# Designing an antibody Fv against an acyl carrier protein

The target is an acyl carrier protein from Lactobacillales, a small acidic protein of the kind that carries growing chains during fatty acid synthesis. The site covers a helix and the loop after it, combining exposed hydrophobic side chains with many carboxylates.

Target: MVFEKVKEIIVDQLGIEESEVALATDFENDLKADSLDVFQIISEIEDELDITIDTDQNLKTVEDLVKYIESLEA

Starting Fv: VH: QVQLKQSGPGLVQPSQSLSITCTVSGFSLTDYSVHWVRQSPGKGLEWLGVILRKGGTNYNTPFTSRLSINKDNSKSQVFFKMNSLQSNDTAIYYCARGAKGKFRLLDYWGQGTLVTVSA VL: DILLTQSPVILSVSPGERVSFSCRASQSILIALHWYQQRTNGSPRLLIKYATELQSGIPSRFSGSGSGTDFTLSINSVESEDIADYYCQQYFSLPLTFGAGTKLELK

Backbone model:
């Protein structure tokens, strides 16, 4: 559930294919996303999911982001 | 026309609670978040917290033990309550709308409520 | 918390002059900065969003620039209605924080 929504947002924000996004996918190394790209992705996730995200988290992979979001829902 | 209208000024005794109602029009609380910010000579503009569309809240750390923000979507009202006020809580308190798509953008503000905590 | 330092504290200019307001962040905040105007006895009013984008209804004499840690608000020809306090606000991280403001006054 969370992963699929996060993937949708990443795909839309970066203009890439769904097949490029997996839990192990690295934002910088695999997706070539810079810090502004990641910040914009996080901002869209906050709005879509109606949550607040702490931007000082060290989020390297999609899985890092998904696990962090899931921890906010617990 | 977007408007946020706050209940009037208050004189509060030390250790008492502050309650402010922010009544909104021109938009729905199911579509927009509402923030609270206060302004004092000593600390300037200070963010207090936010209530999100589905009712989740995030409070600035110093206020987590004494701040409560609630809302009633059907009445278009947001309720701000802060307990245990002291003289340094004297300030103008604002509600402000978080913009659609960027809730951290405060695009419309209420008129402010002056709150004075007697010495 | 991210500290925003605004300078100068007071700007005194003649009508028609160009004026610039400085805001410096304690760490990089990318473009995550907004500017607000507050007239005497008024509430804050959004002027510039995302460091550079003019809010709807704001006169084109206002502009914003900068990224990272150094940001500037400019008025290219000051008018009497521009007498106000001006605040920057970062949204890079919670809590949201504001600068202490710069007061614009006319000579």
């Amino acid at each position: 559930m969370v992963f699929e929504k996060v993937k949708e947002i990443i795909v839309d924000q970066l203009g890439i294919e769904e097949s490029e996004v997996a839990l192990a996918t690295d934002f910088e190394n695999d997706l070539k996303a810079d810090s502004l790209d990641v910040f914009q992705i996080i901002s869209e996730i906050e709005d879509e999911l109606d949550i607040t995200i702490d931007t000082d988290q060290n989020l390297k992979t999609v899985e890092d982001l998904v696990k962090y979001i899931e921890s906010l829902e617990a | 026309q977007v408007q946020l209208k706050q209940s009037g000024p208050g004189l509060v005794q030390p250790s008492q609670s502050l309650s402010i109602t922010c009544t909104v029009s021109g938009f729905s609380l199911t579509d927009y978040s509402v923030h609270w910010v206060r302004q004092s000579p000593g600390k300037g503009l200070e963010w207090l917290g936010v209530i999100l569309r589905k009712g989740g809240t995030n409070y600035n750390t110093p206020f987590t033990s004494r701040l409560s923000i609630n809302k009633d979507n059907s009445k278009s009202q947001v309720f701000f309550k802060m307990n245990s006020l002291q003289s340094n809580d004297t300030a103008i308190y604002y509600c402000a709308r978080g913009a659609k798509g960027k809730f951290r953008l405060l695009d419309y503000w209420g008129q402010g409520t002056l709150v004075t905590v007697s010495a | 918390d991210i500290l925003l330092t605004q300078s100068p504290v007071i700007l005194s200019v003649s009508p028609g002059e160009r004026v610039s307001f400085s805001c410096r962040a304690s760490q990089s905040i990318l473009i995550a900065l907004h500017w607000y105007q507050q007239r005497t006895n008024g509430s804050p009013r959004l002027l510039i969003k995302y460091a550079t984008e003019l809010q709807s209804g704001i006169p084109s004499r206002f502009s914003g620039s900068g990224s990272g840690t150094d940001f500037t608000l400019s008025i290219n020809s000051v008018e009497s209605e521009d007498i106000a306090d001006y605040y920057c606000q970062q949204y890079f991280s919670l809590p949201l924080t504001f600068g202490a403001g710069t007061k614009l006054e006319l000579k």

All structures and binding changes described here are computational predictions, not experimental observations. Numbering is sequential along each chain, with no antibody scheme applied. Each variant is built on the reference, meaning the best design so far.

## CDR-H2 and CDR-L3 along the target loop

The first variant is heavy-chain L52I, in CDR-H2, where the leucine rests against target Asp50, Ile51 and Thr52. It is predicted to impair binding severely, and no reliable pose emerges. Since the two residues are isomers, shape is the likely issue: isoleucine branches closer to the backbone.

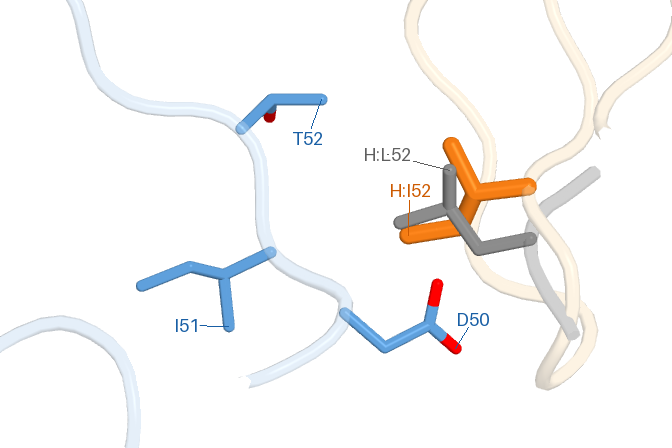
Heavy-chain L52I beside target Asp50, Ile51 and Thr52, with the old side chain gray, the new one orange and target residues blue. Only one of the repeated predictions is pictured each time, with dashes for its possible hydrogen bonds; the text goes by what most predictions agree on, which may be fewer bonds.

Light-chain F92S changes a CDR-L3 residue that contacts target Phe39 and hydrogen-bonds through its backbone to target Thr55. The variant is far inferior by the score, and its placement is uncertain. Serine could still offer the backbone bond, so the missing ring is the probable cause.

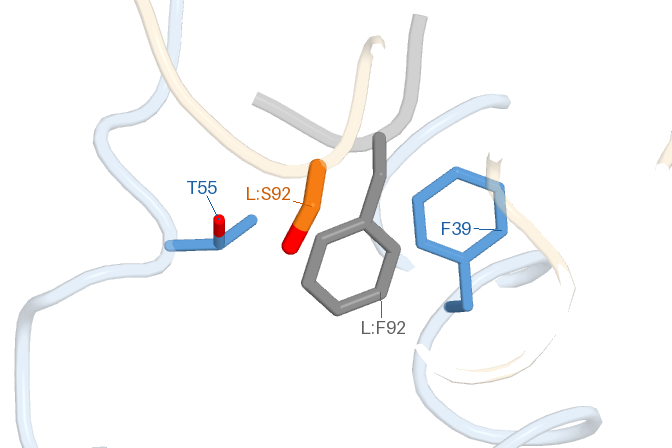
Light-chain F92S with target Phe39 and Thr55.

Heavy-chain N58K replaces an asparagine that touches and hydrogen-bonds to target Thr52. This is computed to be highly unfavorable, with no dependable binding mode. Lysine may be too long for this close polar contact, however attractive its charge looks on an acidic target.

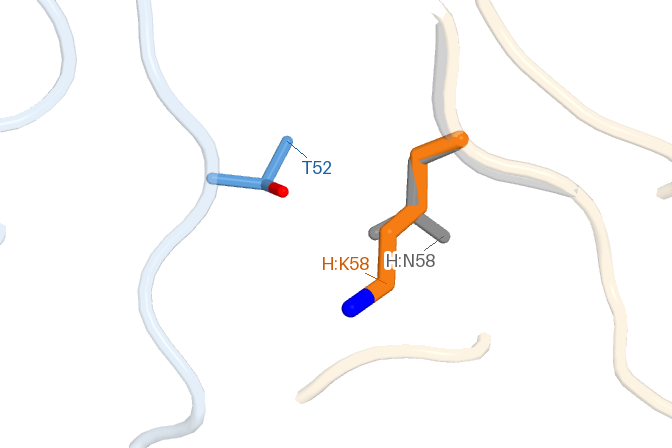
Heavy-chain N58K near target Thr52, overlaid on the reference pose.

## The acidic helix and its flanks

The next variant combines heavy-chain G101K and K102R with light-chain S93I. In CDR-H3, the glycine backbone hydrogen-bonds to target Asp47 and the old lysine grazes target Ser43, while the light-chain serine only brushes target Thr55. The combination is predicted to improve binding, and all three mutations enter the reference.

Heavy-chain Arg102 now lies against target Ser43, forms salt bridges with target Glu44 and Asp47, and bonds to that aspartate through its backbone, as does heavy-chain Phe103. Heavy-chain Lys101 hardly reaches the aspartate, and light-chain Ile93 meets target Asp56. An arginine spanning neighboring carboxylates is an appealing explanation, but this variant cannot separate the three contributions.

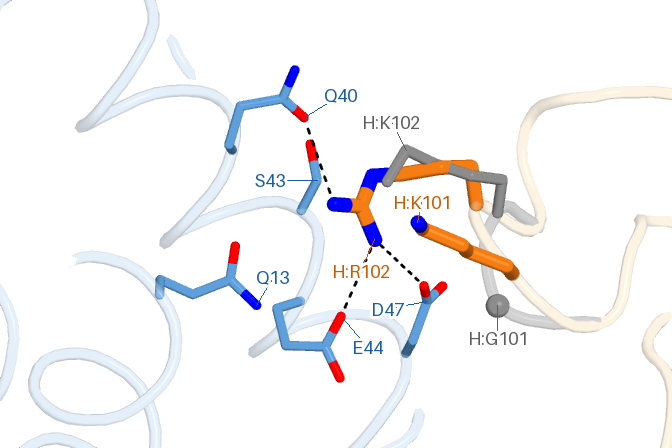
Heavy-chain G101K and K102R with target residues including Ser43, Glu44 and Asp47.

Heavy-chain N58D revisits the asparagine that hydrogen-bonds to target Thr52. Predicted binding is essentially unchanged, so the asparagine stays. Aspartate keeps the bond and sits against the threonine. Taken with the lysine result, this suggests that a short polar side chain is what counts.

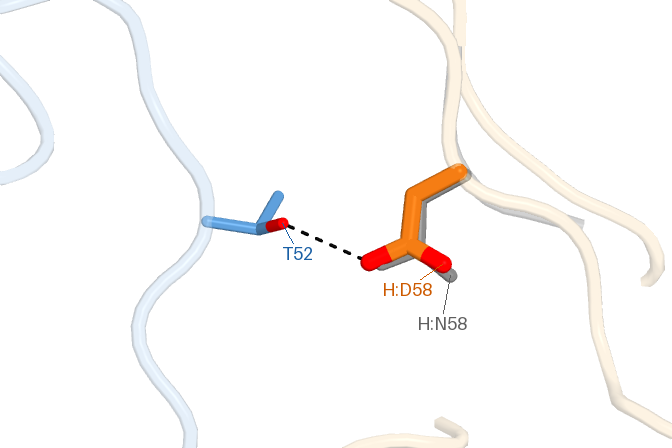
Heavy-chain N58D beside target Thr52.

In CDR-L1, light-chain L30R replaces a leucine lying against target Ser35 and Phe39. The mutation is predicted to destabilize the complex greatly, and the model finds no convincing pose. A long, charged side chain probably suits this aromatic patch poorly.

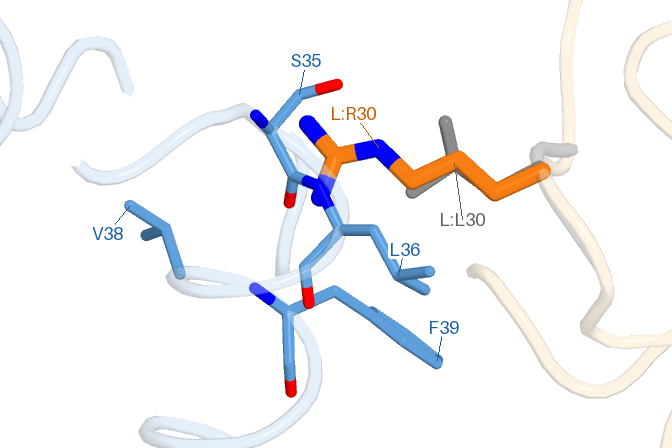
Light-chain L30R overlaid on the reference pose, with target Ser35, Leu36, Val38 and Phe39.

Heavy-chain L52M comes together with light-chain Y91D and F92W. The leucine contacts target Asp50 and Ile51, both aromatics touch target Phe39, and the light-chain Phe92 backbone bonds to target Thr55. This set is expected to reduce affinity.

The tryptophan preserves the old contacts, but the methionine loses target Ile51 and the aspartate scarcely meets target Phe39. The salt bridge to target Glu44 passes from heavy-chain Arg102 to Lys101, and heavy-chain Asn58 loses its hydrogen bond. The cost may be spread over several sites.

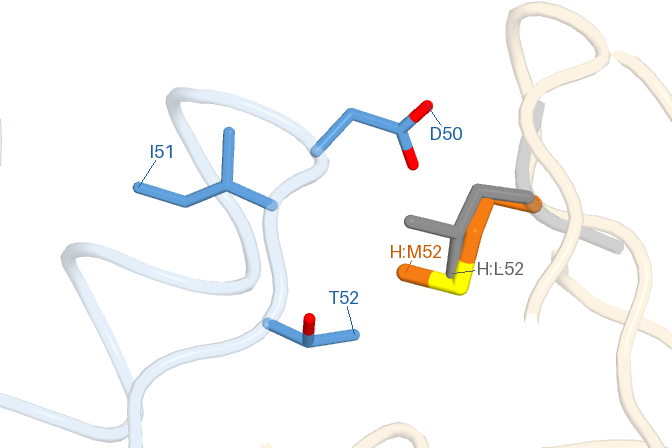
Heavy-chain L52M with target Asp50, Ile51 and Thr52.

Heavy-chain K101T alters a residue that only skims target Asp47. By the score, it is inferior to the reference. Threonine makes equally little contact, but neighboring heavy-chain Arg102 loses its backbone bond to that aspartate, so the effect may run through the conformation of CDR-H3.

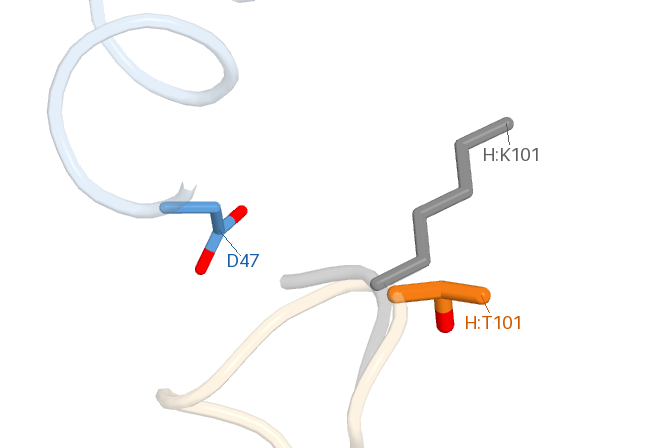
Heavy-chain K101T near target Asp47.

## CDR-L3 and CDR-H3 between helix and loop

Another variant joins heavy-chain L52K to light-chain F92K and L94F. The original residues contact target Asp50 and Ile51, target Phe39 and Thr55, and target Thr52, respectively. The result is computed to be strongly unfavorable.

The Fv docks differently, with heavy-chain Lys52 touching target Asp12 and pairing with target Glu44. Light-chain Lys92 still meets target Phe39, while light-chain Phe94 just grazes target Glu44. The new salt bridge apparently cannot make up for the original fit.

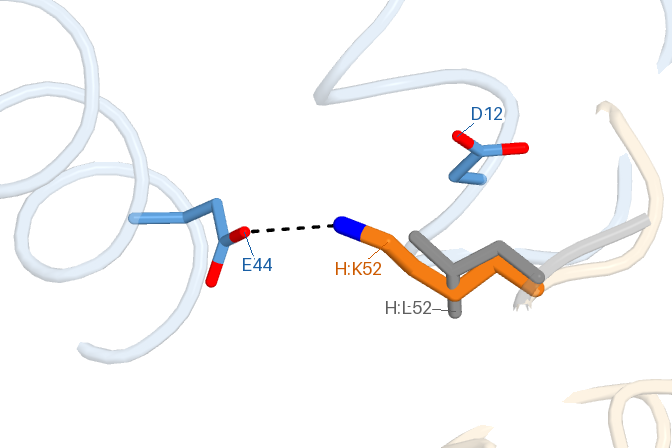
Heavy-chain L52K with target Asp12 and Glu44, the reference binder overlaid on the variant's pose.

Light-chain Y91W enlarges a ring that sits against target Phe39. It is predicted to impair binding. Tryptophan keeps the same partner, so the contacts do not explain the loss, although crowding is possible.

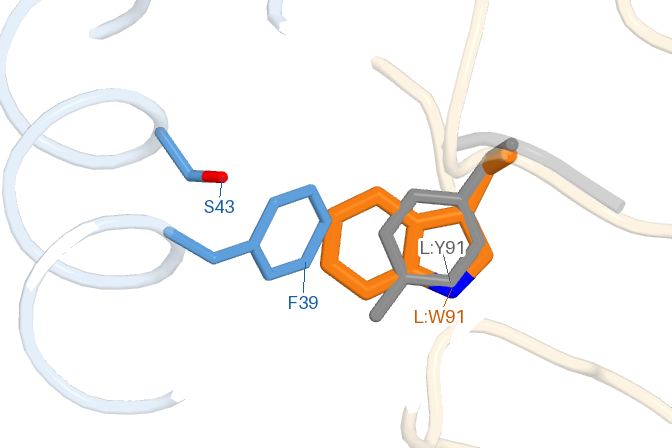
Light-chain Y91W with target Phe39 and Ser43.

Heavy-chain F103L is tested alongside light-chain L30Y and Y91N. The heavy-chain phenylalanine covers target Glu46, Asp47, Ile51 and Thr52. Both light-chain residues touch target Phe39, and the leucine also touches target Ser35. Affinity is expected to fall sharply.

Heavy-chain Leu103 retains only target Glu46, and heavy-chain Arg102 lets go of target Ser43 and Asp47. Light-chain Tyr30 hydrogen-bonds to target Ser35, but both mutated light-chain residues largely leave target Phe39, which light-chain Tyr50 now contacts. Poorer packing in both regions plausibly contributes.

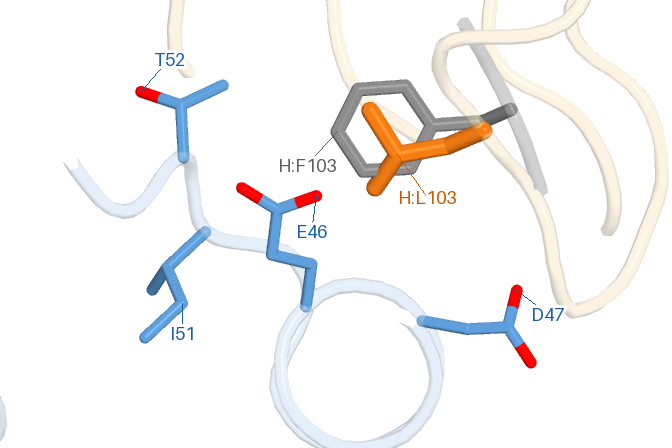
Heavy-chain F103L with target Glu46, Asp47, Ile51 and Thr52.

Light-chain I93F replaces the isoleucine resting on target Asp56. The complex is predicted to be greatly destabilized. The ring adds contact with target Thr55, yet heavy-chain Arg102 and Phe103 lose their polar bonds to target Asp47. Extra bulk here may shift the target away from CDR-H3.

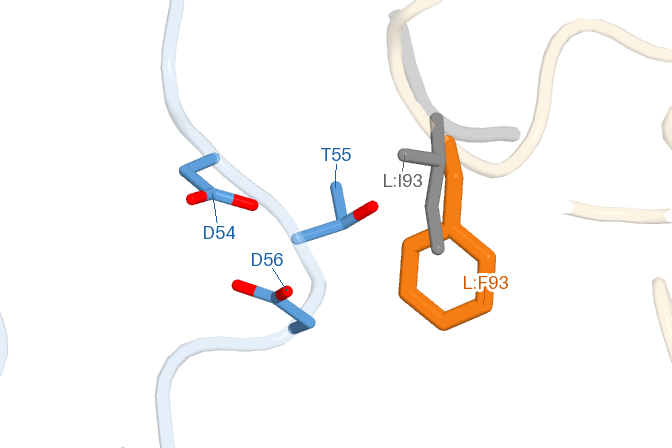
Light-chain I93F with target Asp54, Thr55 and Asp56.

Heavy-chain R104N removes an arginine that forms a salt bridge with target Glu46 and a hydrogen bond to the backbone of target Ile53. This variant is far inferior by the score and has no trustworthy pose. Asparagine presumably lacks both the charge and the reach to link helix and loop.

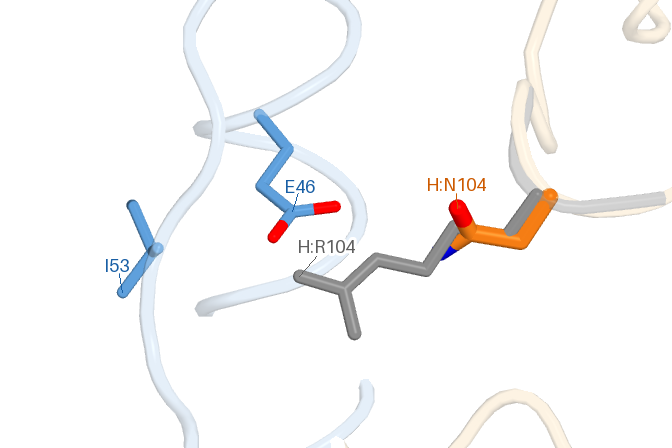
Heavy-chain R104N overlaid on the reference pose, with target Glu46 and Ile53.

Light-chain Y91T puts a small, branched residue in place of the tyrosine touching target Phe39. It is computed to be favorable and becomes part of the reference. Threonine makes no persistent target contact, but light-chain Tyr50, in CDR-L2, now settles against target Phe39.

Removing bulk may let these rings meet, which fits the tryptophan result. Small size alone may not suffice: aspartate and asparagine appear here only in inferior variants, where other mutations obscure their effects.

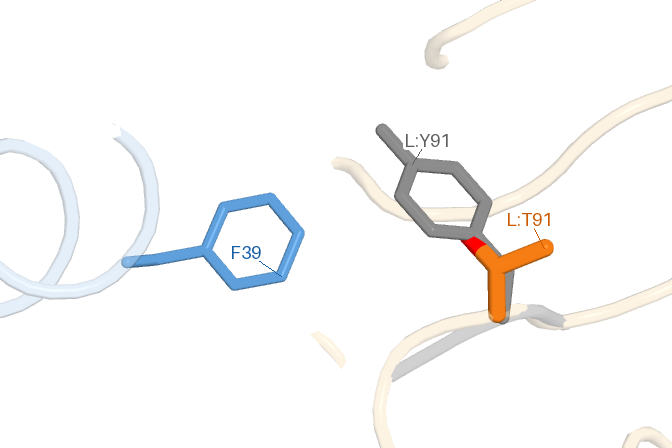
Light-chain Y91T beside target Phe39.

## The heavy chain around target Asp50

Heavy-chain F103R exchanges the ring that now lies over target Glu46, Asp47 and Thr52. It is predicted to impair binding substantially. Arginine gains a salt bridge with target Asp50 and hydrogen bonds to the backbones of target Glu46 and Ile51, while heavy-chain Asn58 loses its bond to target Thr52. These polar gains probably do not repay the lost aromatic packing and the cost of stripping water from a charge.

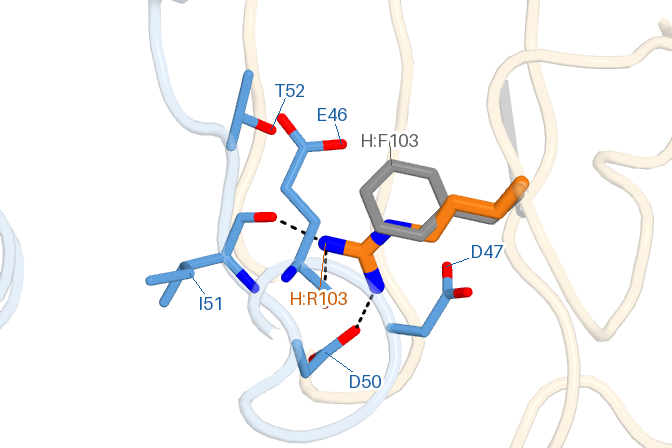
Heavy-chain F103R with target Glu46, Asp47, Asp50, Ile51 and Thr52.

Next come heavy-chain L52H and R102S with light-chain L30S. They affect, respectively, the leucine on target Asp50 through Thr52, the arginine bridging target Glu44 and Asp47, and the leucine on target Ser35 and Phe39. Together they are computed to be very unfavorable.

The histidine hydrogen-bonds to target Thr52 and light-chain Ser30 still touches target Phe39, but heavy-chain Ser102 forms no salt bridges and heavy-chain Phe103 loses contacts too. A loosened CDR-H3 is a likely contributor, though no mutation is isolated.

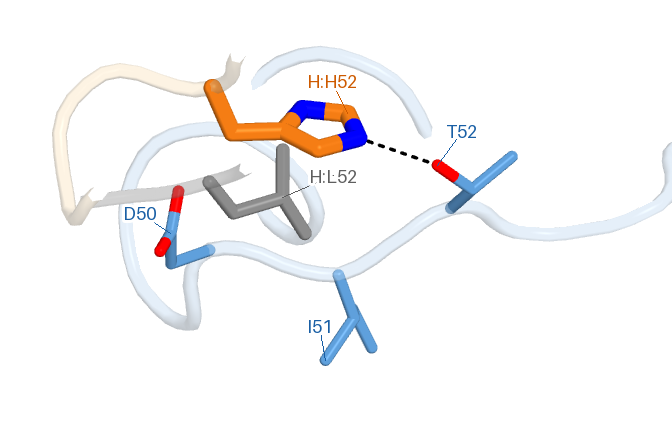
Heavy-chain L52H with target Asp50, Ile51 and Thr52.

Heavy-chain R53K changes an arginine that bonds to the backbone of target Asp47 and holds target Asp50 by packing, a salt bridge and a backbone hydrogen bond. The score is about level, and the reference keeps arginine. Lysine retains only the packing and backbone bond to target Asp50, suggesting that the arginine's polar side-chain contacts add little.

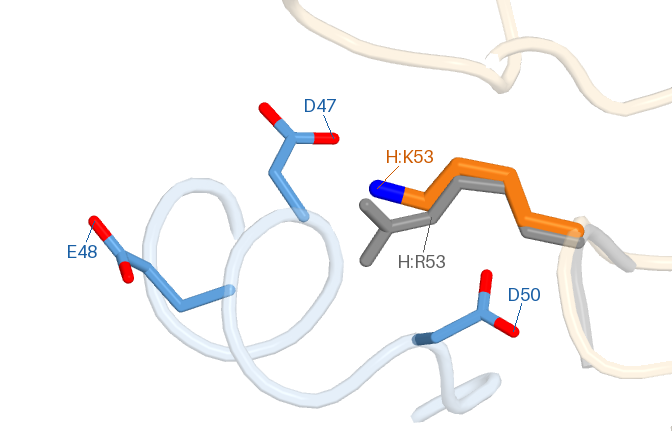
Heavy-chain R53K with target Asp47, Glu48 and Asp50.

Heavy-chain L52E and R53S are combined with light-chain Y50D. The heavy-chain pair engages target Asp47 and Asp50 through Thr52, and the tyrosine contacts target Phe39. The variant is expected to reduce affinity greatly, and no pose can be assigned with confidence. Repulsion between the added carboxylates and the acidic target is plausible, as is lost packing.

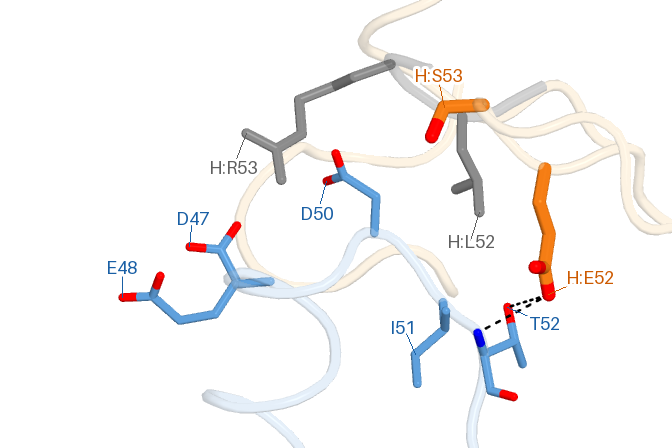
Heavy-chain L52E and R53S with target residues including Asp47, Asp50 and Thr52.

## What this target wants from a binder

The best design carries heavy-chain G101K and K102R with light-chain Y91T and S93I. It is far superior to the starting Fv by the score, and its interface is predicted with confidence.

Final Fv: VH: QVQLKQSGPGLVQPSQSLSITCTVSGFSLTDYSVHWVRQSPGKGLEWLGVILRKGGTNYNTPFTSRLSINKDNSKSQVFFKMNSLQSNDTAIYYCARGAKKRFRLLDYWGQGTLVTVSA VL: DILLTQSPVILSVSPGERVSFSCRASQSILIALHWYQQRTNGSPRLLIKYATELQSGIPSRFSGSGSGTDFTLSINSVESEDIADYYCQQTFILPLTFGAGTKLELK

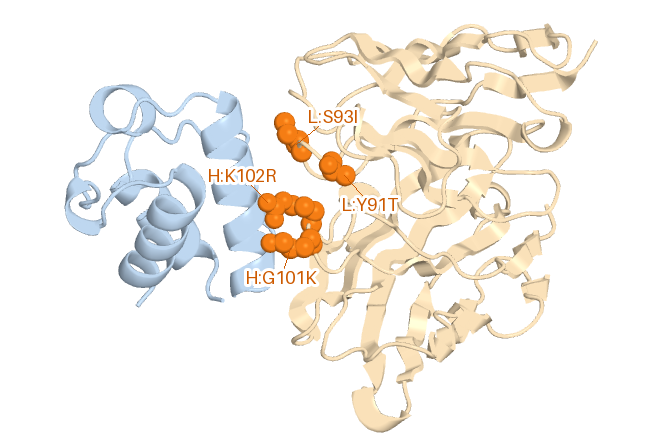
The final complex, with the target pale blue, the binder pale orange and side chains that differ from the start as orange spheres.

At the acidic helix, the predictions favor arginines at heavy-chain positions 102 and 104, reaching target Glu44, Glu46 and Asp47, with heavy-chain Phe103 packed between them. Lysine is preferred to threonine at heavy-chain 101. Along the target loop, they favor leucine at heavy-chain 52 and a short hydrogen-bonding residue, asparagine or aspartate, at heavy-chain 58. Heavy-chain 53 accepts arginine or lysine.

Around target Phe39, the favored surface is hydrophobic, built from light-chain Leu30, Ala32, Tyr50 and Phe92. Nearby, threonine at light-chain 91 and isoleucine at light-chain 93 fare better than the aromatic residues tried there.

The predictions argue against shortening the CDR-H3 arginines, adding bulk at light-chain 91 or 93, and replacing hydrophobic packing residues with charged ones. Even on so acidic a target, positive charge appears useful only where it reaches a carboxylate without disturbing the surrounding fit.